Target, FK506-binding protein 1 from leotiomyceta: MGVEKTIITQGSGPSPQVGQKVTMEYTGWLQKEDGTKGDQFDTSVGRGDFVVNIGVGQVIKGWDEGVTQMKLGEKATLHISPDYGYGPRGFPGAIPPNSTLIFDVELKKIG

Starting nanobody, numbered sequentially along its chain: QVQLVESGGGLVQPGRSLRLSCAASGYNISSRSVAWYRQAPGKQRELVASISMGGSTYYADSVKGRFTISRDNGKNTVYLQMNSLKPEDTAVYYCNVLLFDYWGQGTQVTVSS

The site centred on a hydrophobic pocket formed by the target's Y26, F50, V59, I60, W63 and F103. Around it lay the charged D42 and R47, the aromatic F41 and Y86, and a loop carrying F91 to I95. The starting binder put L99 of CDR3 into the pocket, with L98 alongside, while CDR1 met the charged pair and CDR2 reached the loop. Every structure and outcome here was computed by a prediction model, and none was measured in a laboratory.

The binder bearing R32I and S33T was predicted to hold the target far more weakly than the incumbent, at this point the starting design. In CDR1, R32 had formed a salt bridge with the target's D42 and a hydrogen bond with Y26, while S33 had rested against F91. The mutant could not be placed reliably. Isoleucine can make neither polar interaction, a plausible cause, though threonine may have contributed.

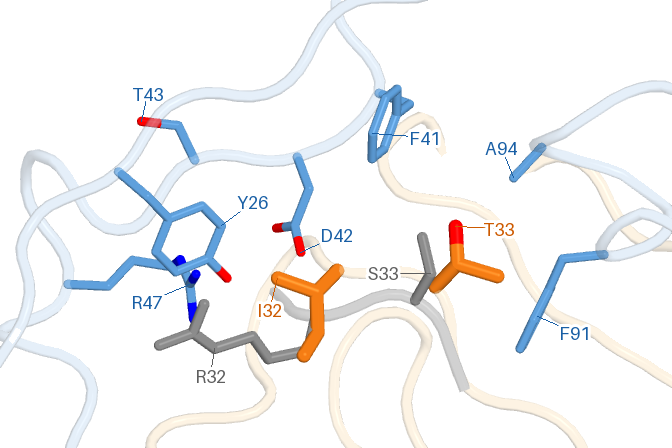
R32I and S33T near the target's Y26, D42 and F91, with old side chains gray, new ones orange and target residues blue. Dashes in these pictures mark polar contacts in a single prediction; the text follows the consensus of the predictions, so the two can differ.

According to the model, R32K with D101S left binding about the same. Lysine kept the links to the target's D42 and Y26 and added a hydrogen bond to the T43 backbone. In CDR3, S101 retained the backbone pairing with Q58 and gained hydrogen bonds to the backbone of V59 and I60, but the binder's F100 lost contact with the target's V52. The incumbent stayed.

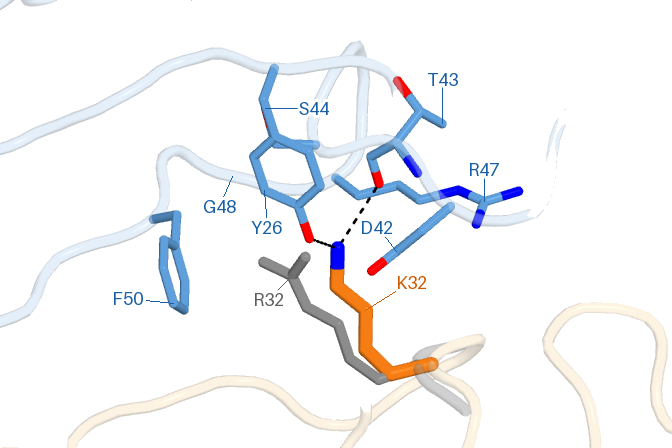
R32K beside the target's Y26, D42 and T43.

R32S and L99N: predicted binding deteriorated against the incumbent. L99 had filled the pocket, its backbone hydrogen-bonded to the target's I60 and Y86. The mutant adopted another pose, in which N99 only grazed Q58, V59, I60 and Y86, and S32 merely brushed Q58. Losing both a hydrophobic anchor and a salt bridge probably explained the shift.

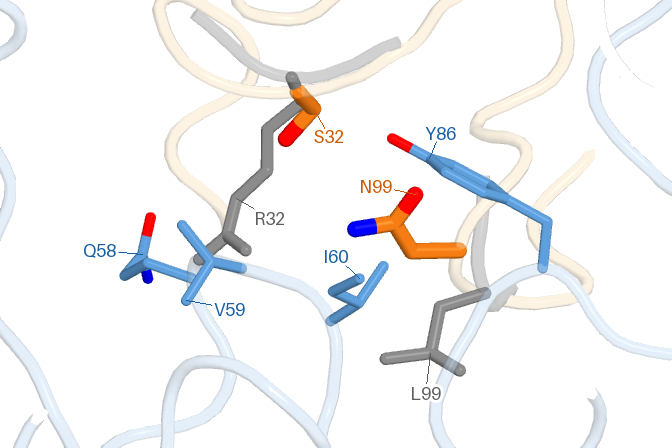
L99N and R32S with the target's Q58, V59, I60 and Y86, the old binder overlaid on the new pose.

V34I with Y102I appeared to have little effect on predicted binding, and neither was kept. Position 34 in CDR1 only skimmed the target's F91 with either side chain. At the end of CDR3, I102 sat more closely against Q58 than tyrosine had, to no evident benefit.

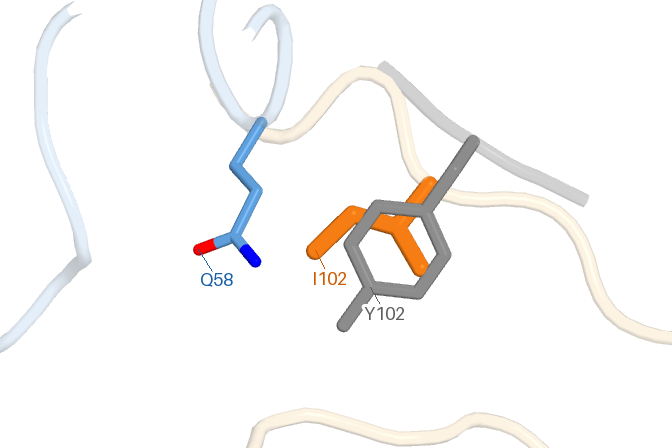
Y102I next to the target's Q58.

S50Q and D101Y greatly weakened modelled binding, leaving no dependable pose. The binder's S50, in CDR2, had hydrogen-bonded to the backbone of the target's P92, and D101 had lain against Q58 and V59. Both replacements were larger, so crowding at either spot was possible.

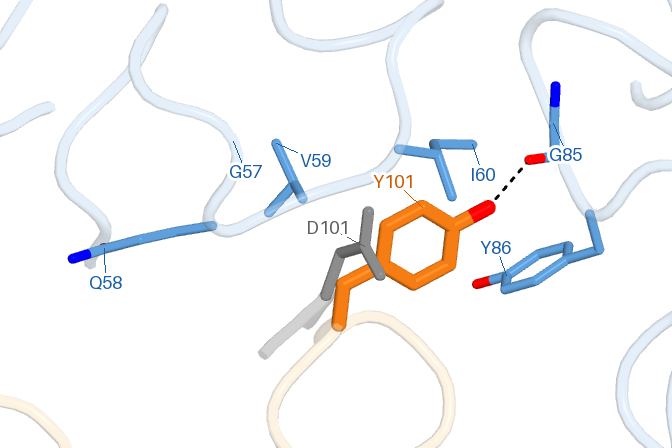
D101Y near the target's Q58, V59 and I60.

Versus the incumbent, R32Y with F100R was expected to bind worse, and its placement was uncertain. Tyrosine removed the charge that had paired with the target's D42. Arginine put a charge where F100 of CDR3 had lain on the target's nonpolar F50 and V52. Either could have been responsible.

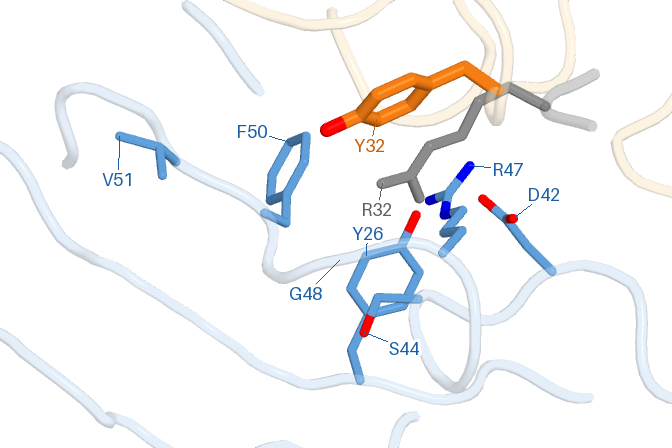
R32Y among the target's Y26, D42 and R47.

The binder bearing S52N and L98V was predicted to grip the target better and became the incumbent. In CDR2, serine had hardly reached the target's G93, whereas the longer asparagine hydrogen-bonded to its backbone. V98 gave up I95 but kept F41, D42, Y86 and F91. Elsewhere, the binder's S30 gained a backbone hydrogen bond to the target's R47, and M53 lost contact with that arginine. The bond to G93 or the more compact valine may have helped, but their shares could not be separated.

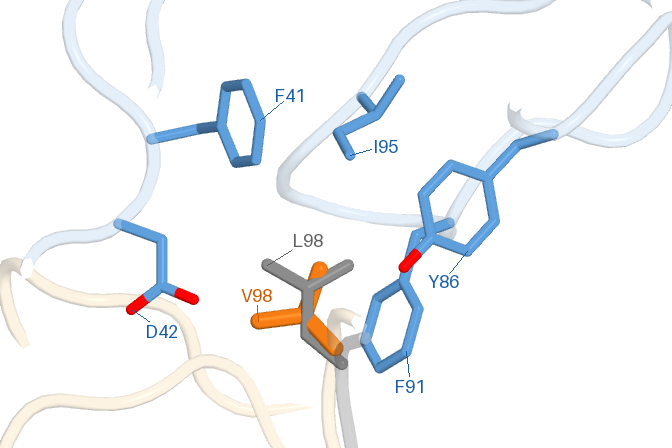
L98V among the target's F41, D42, Y86, F91 and I95.

According to the model, S31N with R32K increased binding, and both changes were carried forward. Position 31 in CDR1 went from a faint touch on the target's R47 to no stable contact. K32 preserved the bonds to D42 and Y26 without leaning on R47 as arginine had. These contacts did not clearly explain the gain, and R32K had earlier been part of a neutral pair.

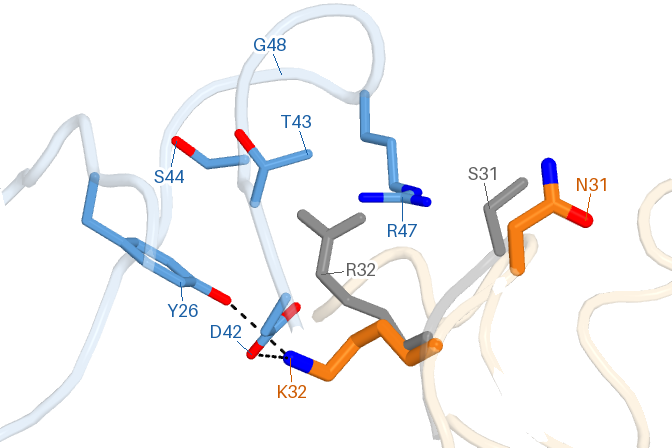
R32K and S31N near the target's Y26, D42 and R47.

M53A and L99W: predicted binding fell steeply below the incumbent's, with no trustworthy pose. Alanine removed most of the CDR2 side chain that had covered the target's F41 and D42. Tryptophan, although hydrophobic, may have been too bulky for the pocket that leucine occupied.

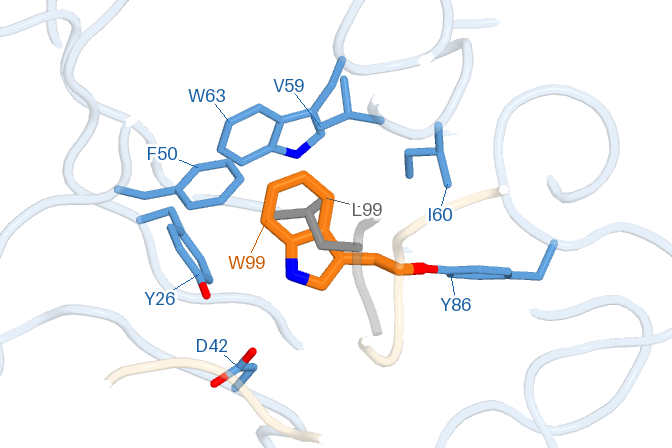
L99W with the target's Y26, F50, I60 and W63.

N28F with V98P appeared to impair modelled binding severely. In CDR1, N28 had hydrogen-bonded to the backbone of the target's R47, while phenylalanine merely lay against that residue. P98 kept F41 and F91 and made a backbone hydrogen bond to Y86, but no longer nestled against Y86 or D42. The binder's framework Y37 also lost its hydrogen bond to the target's R89. Proline may have constrained CDR3 unfavorably.

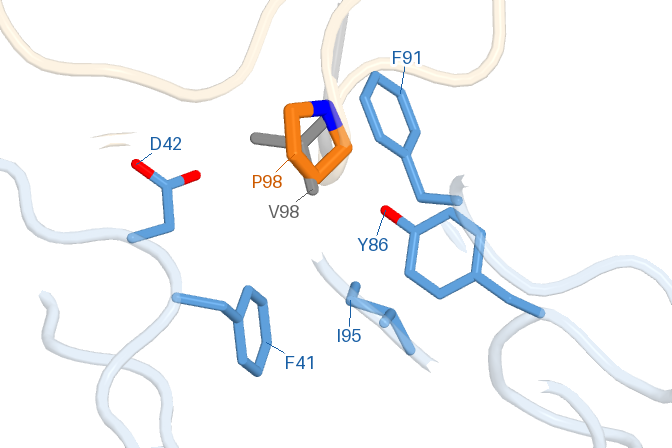
V98P among the target's F41, D42, Y86 and F91.

G54K and D101S strengthened predicted binding, making this mutant the incumbent. Position 54 in CDR2 had no lasting target contact before or after. S101 again added hydrogen bonds to the backbone of the target's V59 and I60, a role suited to a small hydroxyl. The binder's Y27 and N28 also settled against the target's R47, and M53 against Q40. Serine offered the more direct explanation, but it had been in a neutral pair earlier, and an indirect effect of lysine remained possible.

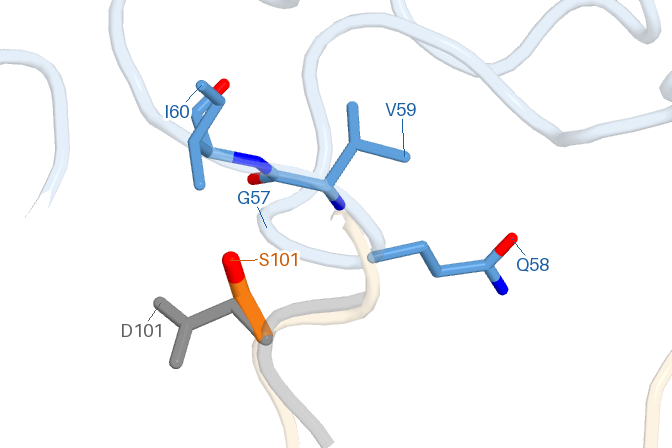
D101S alongside the target's Q58, V59 and I60.

Versus the incumbent, N52L with V98L was predicted to bind far worse. L52 touched the target's G93 but could not hydrogen-bond to it, and L98 regained I95. The binder's Y27, N28 and S30 lost contacts with the target's R47, although N31 gained one. Since the starting design had accommodated L98, the lost bond to G93 was a reasonable suspect, though not an isolated one.

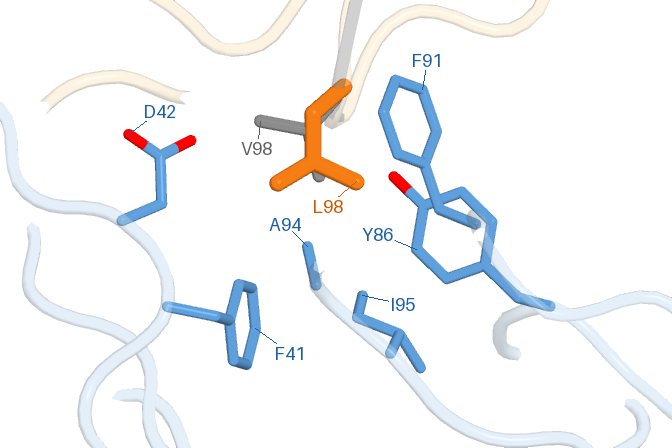
V98L among the target's F41, Y86, F91 and I95.

The binder bearing V98K and S101T was expected to bind much more weakly than the incumbent, and no convincing pose emerged. Lysine brought a charge to a position surrounded by the target's F41, Y86 and F91, probably a poor fit despite nearby D42. Threonine kept a hydroxyl, but its extra methyl may have crowded the backbone around V59.

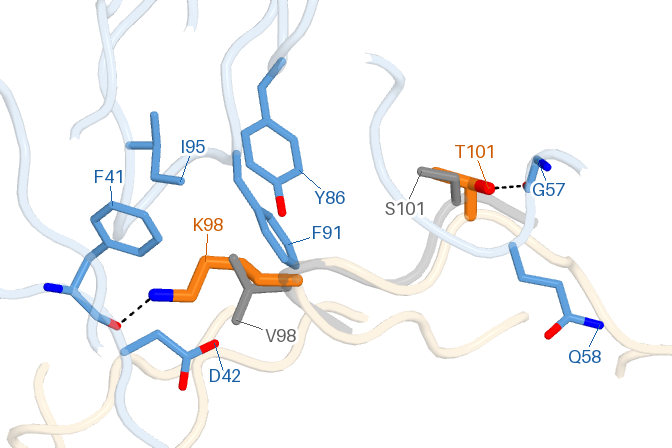
V98K and S101T with the target's F41, Q58, Y86 and F91.

According to the model, I29Y with K32R decreased binding. In CDR1, I29 had only grazed the target's R47, and tyrosine found no steady partner. R32 kept the bonds to D42 and Y26 and, like lysine, sat near the positive R47, but it and the binder's Y27 stopped resting on that residue. The result fitted a preference for lysine, although Y29 could equally have disturbed the loop.

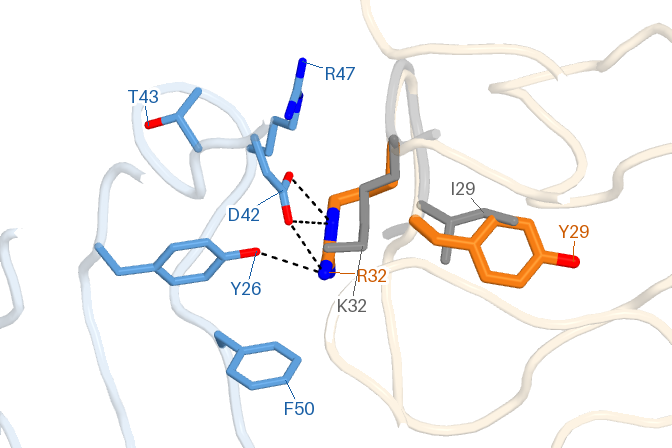
K32R and I29Y near the target's Y26, D42 and R47.

V98P and L99M: computed binding dropped sharply against the incumbent. Methionine still reached the pocket but lost contact with the target's I60, along with leucine's backbone hydrogen bonds to I60 and Y86. P98 bonded to Y86 instead, while leaving F41 and D42, and CDR1 lost contacts with R47. Both mutants containing P98 fared badly, so methionine could not be blamed alone.

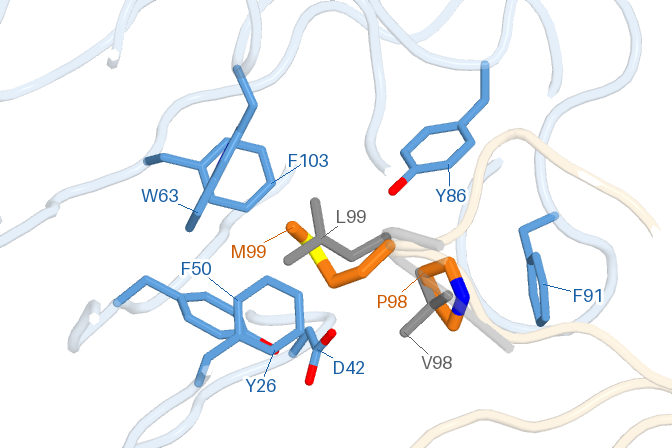
L99M and V98P with the target's Y26, F50, W63, Y86 and F91.

V34P with S50R appeared to damage predicted binding heavily, and the model could not settle on a pose. V34 had scarcely met the target's F91, but proline could have distorted the binder's own fold. Arginine, like glutamine before it, was probably too long to replace the serine bonded to the target's P92 backbone.

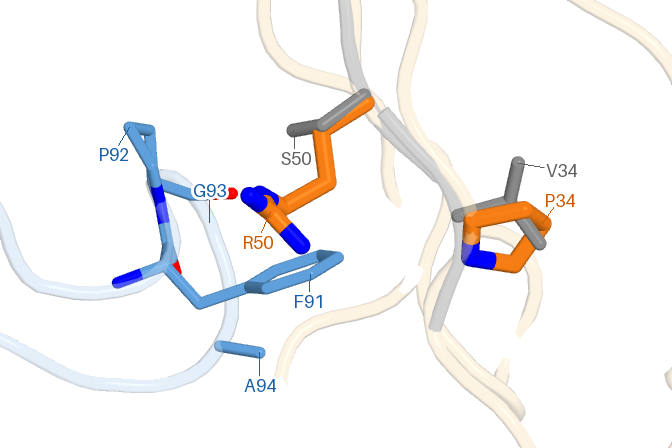
S50R and V34P near the target's F91, P92 and G93, the mutant overlaid on the earlier design's pose.

The best design overall carried S31N, R32K, S52N, G54K, L98V and D101S. It was predicted to bind far better than the starting nanobody, with a confidently modelled interface.

Final sequence: QVQLVESGGGLVQPGRSLRLSCAASGYNISNKSVAWYRQAPGKQRELVASINMKGSTYYADSVKGRFTISRDNGKNTVYLQMNSLKPEDTAVYYCNVVLFSYWGQGTQVTVSS

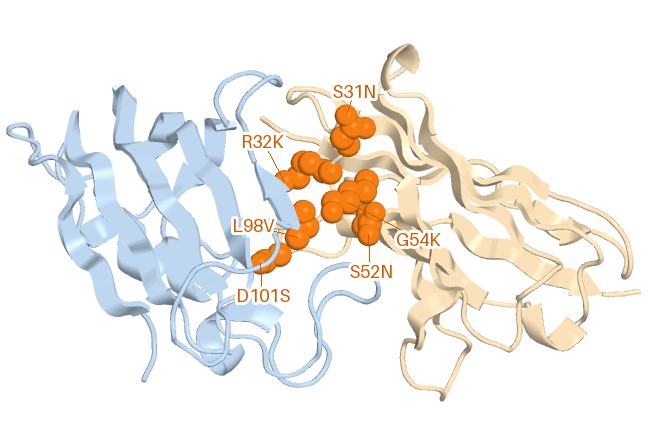
The whole final complex, with the target pale blue, the binder pale orange and side chains that differ from the start as orange spheres.

Because changes always came in pairs, the lessons for single positions remain inferences. The predictions favored a binder whose CDR3 filled the target's hydrophobic pocket with leucine at 99, flanked by a compact valine at 98 against F41, Y86 and F91 and a phenylalanine at 100 against F50. In CDR1 they favored a positive side chain at 32, lysine in the best design, to engage the target's D42 and Y26, with binder positions 27, 28 and 30 gathered around R47. Small polar residues suited the target's exposed backbone: serine at 50 for P92, asparagine at 52 for G93, and serine at 101 for V59 and I60.

The predictions argued against removing the charge at binder position 32, replacing leucine at 99 with a polar or bulkier residue, putting proline or lysine at 98, and enlarging the serines at 50 and 101.